User: The target is a DNA-packaging protein from Paenibacillaceae.

Target sequence: MLDELKEYLRLDMDETGEDTFLSSLIIAAKSYIKTATGKEVDELNSLHKLALFMLCTHWYENRNTVIIGQPSKTLEYSLQSIMFQIEWSDTV

Starting antibody Fv, numbered sequentially along each chain: VH: QVQLVQSGAEVKKPGSSVKVSCKASGYTFTDYYMHWVRQAPGQGLEWIGVIDPEIGLTAYNQKFKGRATITADKSTSTAYMELSSLRSEDTAVYYCARTSGGYSIPLYYFAVWGQGTLVTVSS VL: QIQLTQSPSSLSASVGDRVTITCSASSSVDYLYWYQQKPGKAPKAWIYKTSTLVSGVPSRFSGSGSGTDYTLTISSLQPEDFATYYCQQNSDGSVTFGGGTKVEIK

Co-folded model of the target and the binder:
């Protein structure tokens, strides 16, 4: 997961100075998705991974202006659509 | 302050359709999912479906497959539920219900309910 | 979709009695929710996240359980507690309710 996130963010794989921070963002994103959708993140599910990467990117790029792990009503429509589908996609 | 006000009772014939409205006030309509739940006389609660009013996405209980349509009008803060091909077993009180939190808030139960709309299906 | 079975479907009890209502799920759920409904009224949220009381719910109510087996307990039944109680889950991308438990005065 960490290496995939670094690739998504277009970071150098040999640069490890932010690995602890990025790992903490992954943990926060998993917790956020679980709370908001009721679903555990499945690392083999492309839709789940996309939601996780979008959350991590949001917090990573805005870490001086947003509070990591807290709810935000200002999320992009695309993330909101993906989260809705994660929450309701299995049964109806 | 937060309030859901539904349209009045309806009497319908089998095979027809009904559209129930739910007008929201006292909060930002597009921040919260809206659900529809029904209750036949003397029976339990049955979930119909959900809408995200901001983006218009819906999901339905499979039991209502192809018969239920949930919509929202952002400009009037009003949600709608339409049920087609009505049968006598569709006689019920229909409720709209708002969640305790929006899509980004961790607490998630039906906190606010409309007063209910009785739909009677009889020949 | 996950089925919820409540037991008993009805019970008669006296003021002051300890009452326990069960809710069984056909497969594991993460959280269970409880609602109280009085005749002619919309349901009211009562317990969320299995064990957390909604604001204003008396402390004589409690909820517990995990996996497939959940309970609502009233430690000392009061006159205002005579109602029908429903459990609810939303862990499988759908919402289902239990069949209800009607608590009546003996």
């Amino acid at each position: 997961m960490l290496d995939e996130l670094k690739e998504y963010l277009r970071l150098d794989m040999d640069e490890t100075g932010e690995d602890t921070f990025l790992s903490s963002l992954i943990i926060a994103a998993k917790s956020y998705i679980k709370t908001a959708t009721g679903k555990e993140v499945d690392e083999l599910n492309s839709l789940h991974k996309l939601a996780l990467f979008m959350l991590c990117t949001h917090w990573y790029e805005n870490r001086n202006t947003v509070i990591i792990g807290q709810p935000s009503k200002t999320l992009e429509y695309s993330l909101q659509s993906i989260m809705f589908q994660i929450e309701w996609s299995d049964t109806v | 302050q937060v309030q859901l006000v539904q349209s009045g009772a309806e009497v319908k014939k089998p095979g027809s359709s009904v559209k129930v409205s739910c007008k929201a006030s006292g909060y930002t309509f597009t921040d919260y999912y809206m659900h529809w739940v029904r209750q036949a006389p003397g029976q339990g609660l049955e979930w119909i479906g959900v809408i995200d009013p901001e983006i218009g996405l819906t999901a339905y209980n499979q039991k209502f497959k192809g018969r239920a349509t949930i919509t929202a009008d952002k400009s009037t803060s009003t949600a709608y539920m339409e049920l087609s091909s009505l049968r006598s077993e569709d006689t019920a009180v229909y409720y709209c219900a708002r969640t305790s939190g929006g899509y980004s808030i961790p607490l998630y139960y039906f906190a606010v309910w409309g007063q209910g709309t009785l739909v009677t299906v009889s020949s | 979709q996950i089925q919820l079975t409540q037991s008993p479907s009805s019970l008669s009890a006296s003021v002051g009695d300890r009452v326990t209502i069960t809710c069984s799920a056909s497969s594991s759920v993460d959280y269970l929710y409880w609602y109280q409904q009085k005749p002619g009224k919309a349901p009211k949220a009562w317990i969320y996240k299995t064990s957390t009381l909604v604001s204003g719910v008396p402390s004589r109510f409690s909820g517990s359980g995990s996996g497939t087996d959940y309970t609502l307990t009233i430690s000392s039944l009061q006159p205002e507690d005579f109602a029908t109680y429903y459990c609810q889950q939303n862990s499988d991308g759908s919402v289902t309710f239990g069949g209800g438990t009607k608590v009546e005065i003996k």

The structures and shifts in binding discussed here are all predictions, not measurements.

The first round is VH A59V + VH S104A. How does it fare?

Expert: The pair comes out behind in the prediction, so the starting design remains the parent sequence. Beforehand, VH A59 in CDR-H2 rests against the target's F84 and W88, while VH S104 in CDR-H3 only grazes target Y32, P71 and K73. The variant cannot be placed on the target with confidence. A branched valine might crowd the two aromatic rings, but neither change can be singled out.

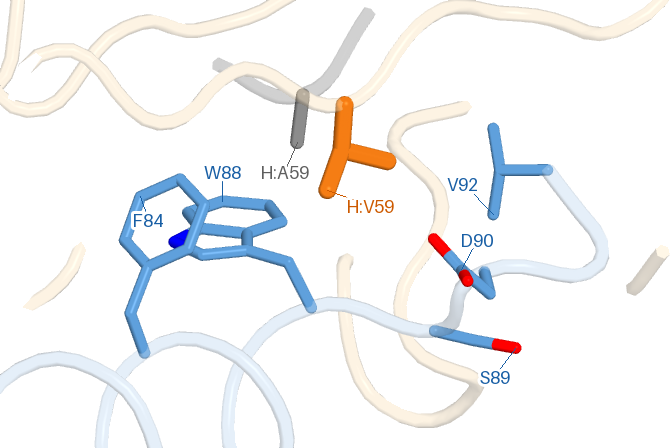
VH A59V is shown by target F84, W88, S89, D90 and V92, with the old side chain gray, the new one orange and target residues blue. Here and below, any dashes link polar atoms that lie close in one sampled model; the text goes by what most predictions agree on, which may be fewer bonds.

User: What about VH G102D, in CDR-H3?

Expert: It is about level by the score and is not kept. Neither glycine nor aspartate makes a lasting contact with the target, which may be why the added charge matters so little.

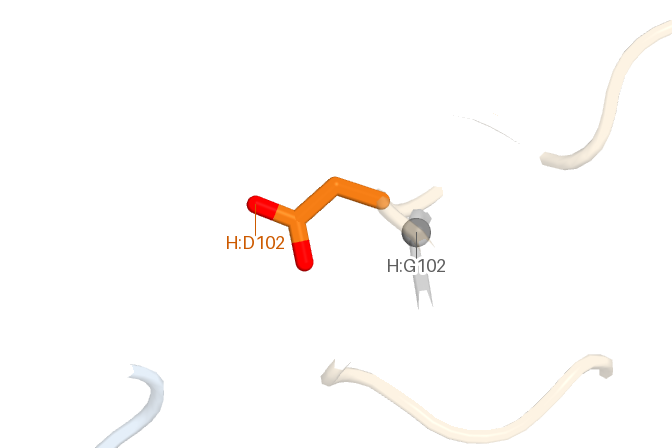
VH G102D is shown, with no target residue near enough to draw.

User: Next door, what does VH Y103S do?

Expert: The prediction is essentially unchanged, and the tyrosine stays. Its ring lies against target L75 and Q80, whereas serine only brushes target A36 and E87. That packing appears dispensable.

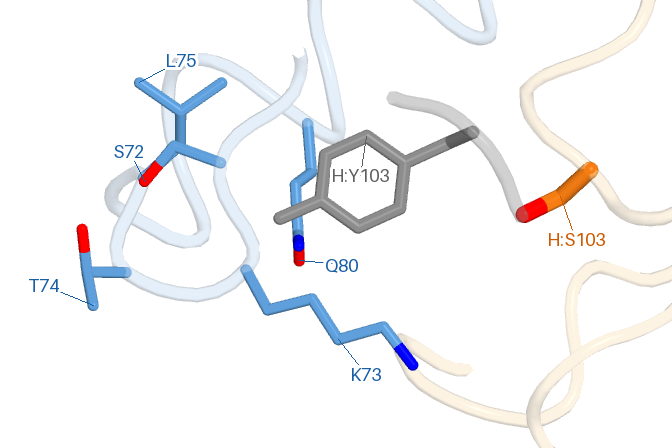
VH Y103S appears with target S72, K73, T74, L75 and Q80.

User: How does VH D52H compare?

Expert: It roughly ties with the parent sequence and is set aside. This CDR-H2 aspartate hydrogen-bonds to target Q80 and sits against target F84. Histidine keeps the packing but drops the bond, and VH E54 loses its own bond to Q80 too. Those polar contacts seem to add little on balance.

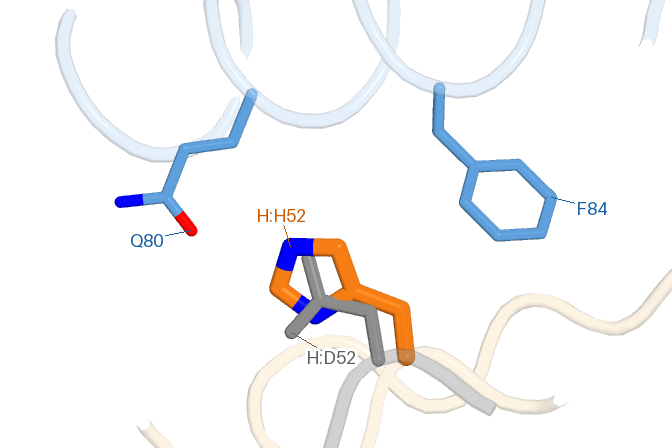
VH D52H is drawn beside target Q80 and F84.

User: What happens with VH P106E + VL S94T?

Expert: This round is inferior by the score, and both changes are dropped. VH P106 in CDR-H3 normally leans on target T35, while VL S94 in CDR-L3 has no consistent partner. The variant has no reliably modelled position on the target, so its contacts cannot explain the result.

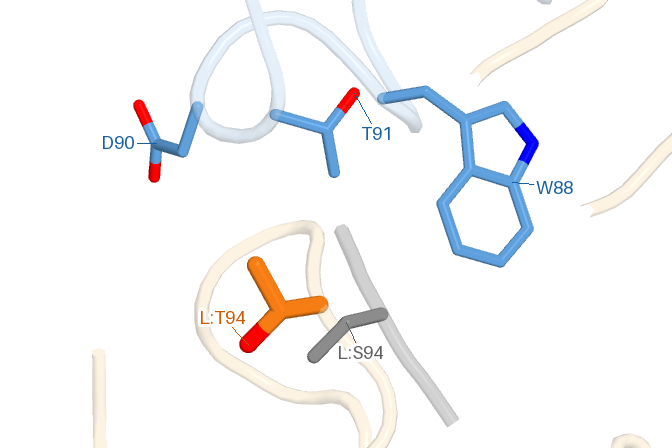
VL S94T is shown with target W88, D90 and T91.

User: And VH I55L + VL N90R?

Expert: Together they come out ahead in the prediction, and both enter the parent sequence. In CDR-H2, leucine covers the same target residues as isoleucine: Y77, Q80 and S81. In CDR-L3, where asparagine had no stable contact, the longer, positively charged arginine forms a salt bridge with target E87 and a hydrogen bond to the backbone of target A36.

CDR-H3 also gains contacts. The VH S104 backbone hydrogen-bonds to target Y32, VH P106 settles against that ring, and VH I105 meets target P71. Meanwhile, the hydrogen bonds from VH Y33 to target E87 and from VH E54 to target Q80 disappear. Arginine's new contacts offer a plausible explanation, but this round does not separate the two changes.

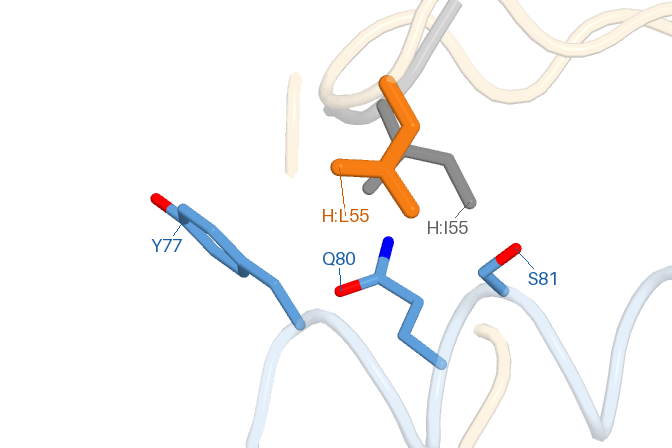
VH I55L appears beside target Y77, Q80 and S81.

User: How does VL S91E do on that background?

Expert: It is superior by the score and is carried forward. The CDR-L3 serine only skims target G38 and K39. Glutamate lies against G38 and forms a salt bridge with target K34. It probably helps by having both the reach and the negative charge to pair with that lysine.

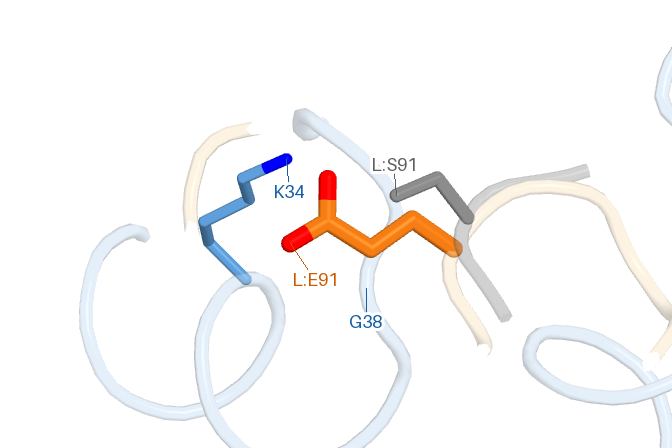
VL S91E is drawn with target K34 and G38.

User: What does VH P106E do alone?

Expert: It comes out behind in the prediction, so proline stays. In the parent sequence, the proline ring nestles against target Y32, T35 and A36, whereas glutamate finds no steady partner. VH V50 also loses target F84, and VH D52 and VH Y103 lose contacts with target Q80, although VH Y33 and VL R90 gain some with target E87. Proline likely supplies both a compact nonpolar surface and a restraint on the loop's shape.

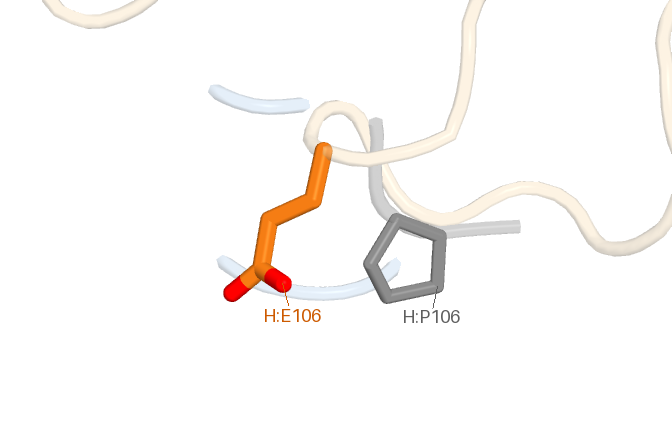
VH P106E is shown with the old binder laid onto the new pose and no target residue close enough to draw.

User: What is the result of VL R90T?

Expert: Threonine is inferior by the score, and arginine is retained. The short, neutral side chain makes neither the salt bridge to target E87 nor the bond to the target A36 backbone. Packing is also lost between VH P106 and target Y32, VH L107 and target T35, and VL D30 and target K34. This single change shows that arginine matters to the prediction, perhaps partly by holding neighbouring loops against the target.

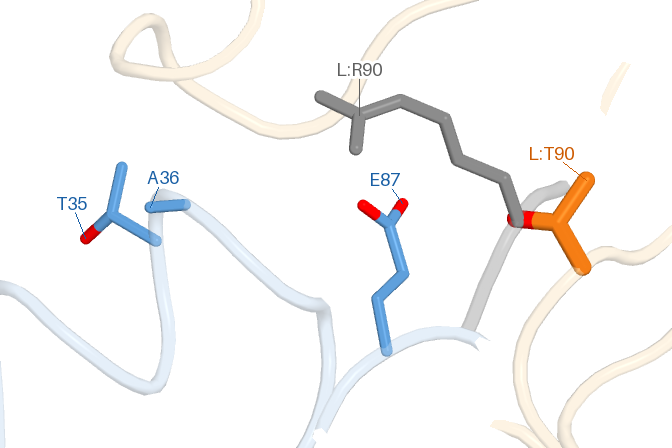
VL R90T appears with target T35, A36 and E87.

User: And VL R90H + VL S94T?

Expert: That pair comes out far behind in the prediction and is discarded. Histidine, shorter than arginine and mostly uncharged, only brushes target E87 and W88, without the salt bridge or backbone bond. VH L107 and VL Y31 both lose their packing against target T35. At VL position 94, serine and threonine alike just graze target W88. Losing arginine fits the direction of the result, but the threonine may contribute to its size.

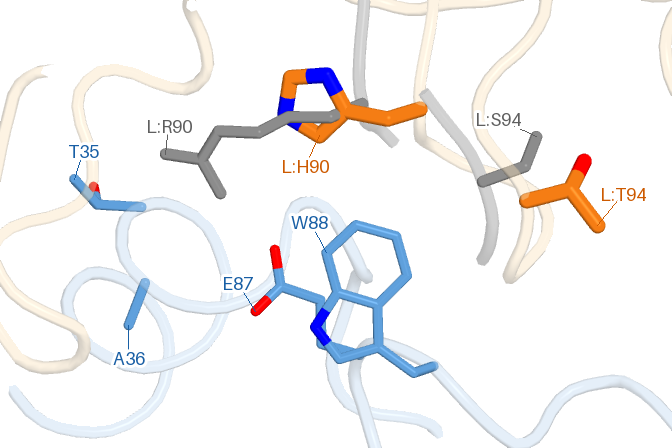
VL R90H + VL S94T is shown near target T35, A36, E87 and W88.

User: How does VH L55F + VH Y108F turn out?

Expert: By the score it is inferior, so the parent sequence stands. VH F55 keeps target Y77 and Q80 but loses S81. In CDR-H3, removing the hydroxyl of VH Y108 ends its hydrogen bond to target E87, and the ring now hardly reaches that residue. Target T35 also loses its backbone bond with VH L107 and its packing with VH L107 and VL Y31.

New hydrogen bonds, from VH Y103 to target Y32 and Q80 and from VH S104 to target E76, apparently do not compensate. Either change could be responsible.

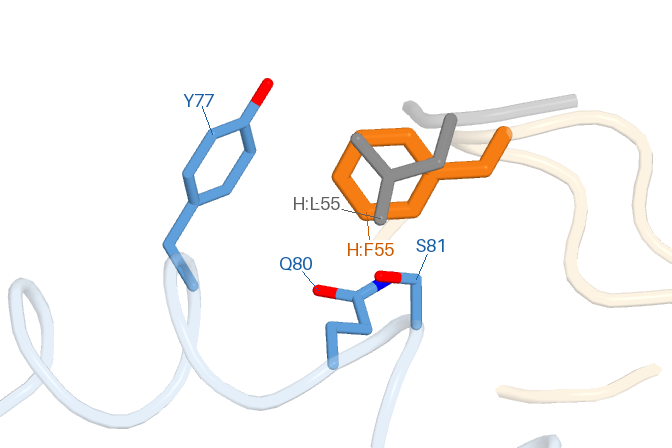
VH L55F is drawn beside target Y77, Q80 and S81.

User: What about VL D92W, in CDR-L3?

Expert: Tryptophan comes out behind in the prediction and is not adopted. Aspartate has only a glancing contact with target K39, and tryptophan has equally faint ones with target S89 and D90. The large ring finds no real packing, though these contacts say little about why it falls behind.

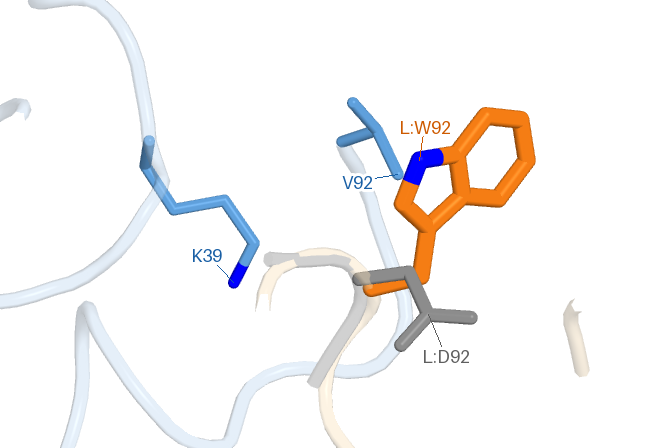
VL D92W appears with target K39 and V92.

User: And VL D92S at the same position?

Expert: It too is inferior by the score, leaving aspartate in place. Serine grazes target K39 just as aspartate does. Since a large and a small neutral residue both fall behind, the negative charge may be what counts, perhaps through longer-range attraction to that lysine. No salt bridge is seen to confirm this.

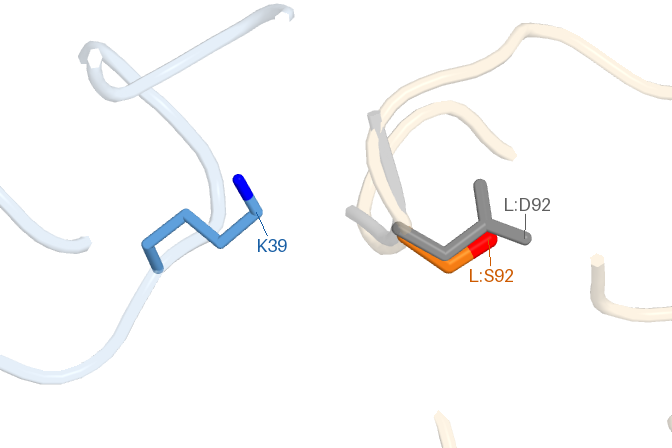
VL D92S is shown next to target K39.

User: What comes of VH Y33L + VH S104H?

Expert: The round finishes about even in the prediction, and neither change is kept. In CDR-H1, leucine rests on target F84 as tyrosine does. Histidine preserves serine's contact with target M83, adds packing against target Q80 and hydrogen-bonds to the Q80 backbone, as VH Y103 now does too. Extra contacts need not improve predicted binding, though the two changes could also be offsetting each other.

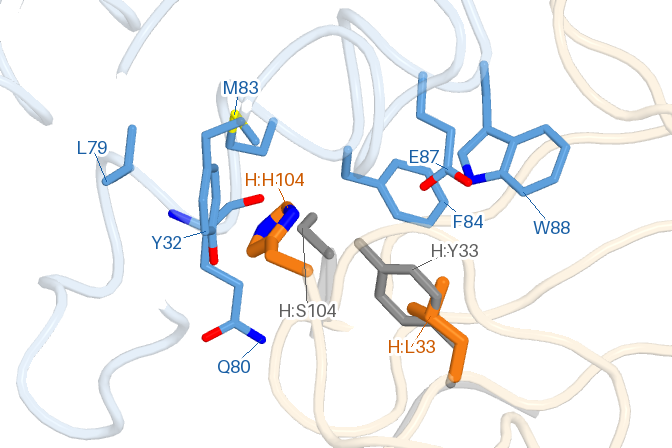
VH Y33L + VH S104H is drawn with target Y32, L79, Q80, M83, F84, E87 and W88.

User: How does VH Y103L fare?

Expert: The score hardly moves, and the parent sequence is unchanged. Leucine lies against target Q80 just as tyrosine does. With serine also tolerated earlier, this position does not appear to need an aromatic ring.

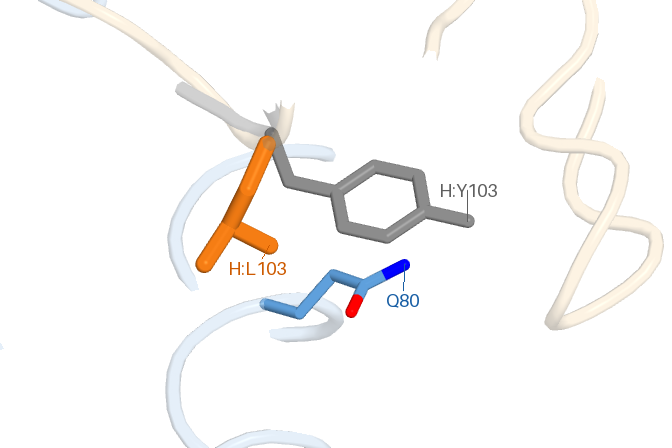
VH Y103L appears beside target Q80.

User: What does VL E91T do?

Expert: It comes out far behind in the prediction, so glutamate stays. Threonine gives up the salt bridge with target K34 and the packing against G38, leaving a faint touch on target K39. Serine and threonine both trail glutamate here, which suggests that a short hydroxyl side chain cannot replace a carboxylate reaching the lysine.

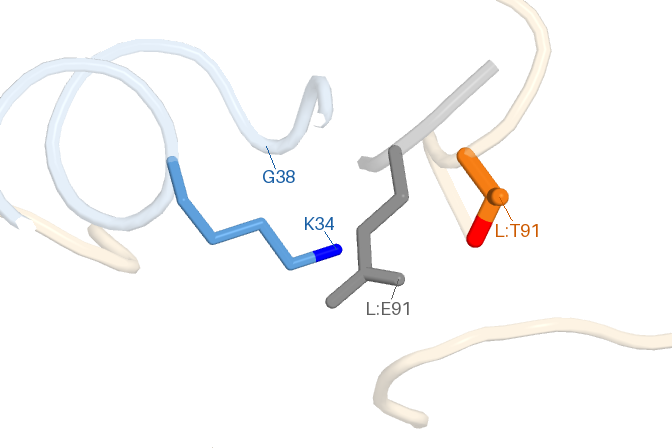
VL E91T is shown with target K34 and G38.

User: What about VH V50M, in CDR-H2?

Expert: Methionine is inferior by the score, and valine remains. Both sit against target F84 and W88, but with methionine, VH A59 loses target F84, VH P106 loses target A36, and VH Y108 no longer packs against target E87. The longer side chain may prop the surfaces apart where compact valine lets them close.

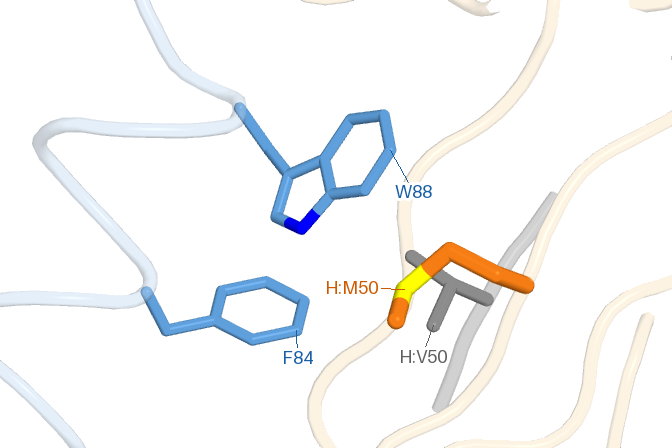
VH V50M is drawn by target F84 and W88.

User: And VH Y33Q?

Expert: Glutamine comes out ahead in the prediction and joins the parent sequence. It trades tyrosine's packing against target F84 for a hydrogen bond to target E87, while VH P106 loses touch with target A36. Several CDR-H2 residues still cover F84, so an amide donating a bond to E87 is plausibly worth more here. That fits the level result with leucine, which only preserved the packing, although it came paired with another change.

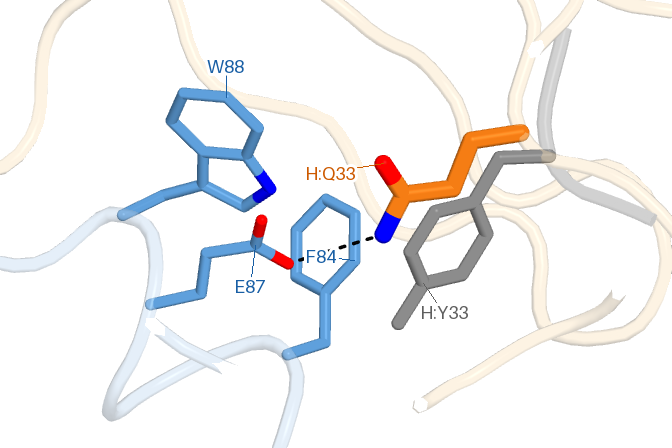
VH Y33Q appears with target F84, E87 and W88.

User: Which design is best overall?

Expert: The one carrying VH Y33Q + VH I55L + VL N90R + VL S91E. It comes out far ahead of the start in the prediction, and its interface is modelled with moderate confidence.

Final sequence: VH: QVQLVQSGAEVKKPGSSVKVSCKASGYTFTDYQMHWVRQAPGQGLEWIGVIDPELGLTAYNQKFKGRATITADKSTSTAYMELSSLRSEDTAVYYCARTSGGYSIPLYYFAVWGQGTLVTVSS VL: QIQLTQSPSSLSASVGDRVTITCSASSSVDYLYWYQQKPGKAPKAWIYKTSTLVSGVPSRFSGSGSGTDYTLTISSLQPEDFATYYCQQREDGSVTFGGGTKVEIK

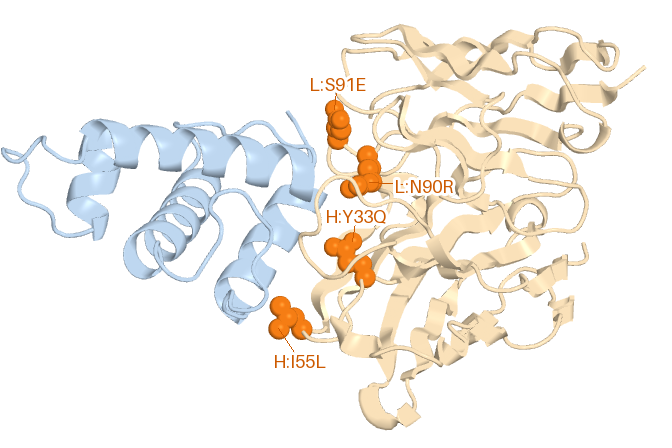
The whole final complex is shown with the target pale blue, the binder pale orange and the side chains that differ from the start as orange spheres.

User: What does this target want from a binder?

Expert: Most clearly, the predictions favor long, complementary charges in CDR-L3: VL R90 for target E87, and VL E91 for target K34, which also pairs with VL D30. Hydrogen-bond donors surround E87 as well, namely VH Q33 and VH Y108, though the latter is never changed alone. Aspartate is preferred at VL position 92, for less certain reasons.

The target's aromatic F84 and W88 are covered between them by VH H35, W47, V50, L57 and A59, along with VL V95. Compact side chains look preferable at VH position 50 and possibly 59, while the others are untested. VH L55 lies over target Y77, Q80 and S81. Near target Y32 and T35, the predictions favor keeping VH P106, next to the backbone bond made by VH L107.

They argue against short or neutral replacements for VL R90 and VL E91, removing the charge of VL D92, glutamate at VH position 106, and extra length at VH position 50. VH positions 52, 102 and 103 tolerate the changes tried, but show no gain in predicted binding.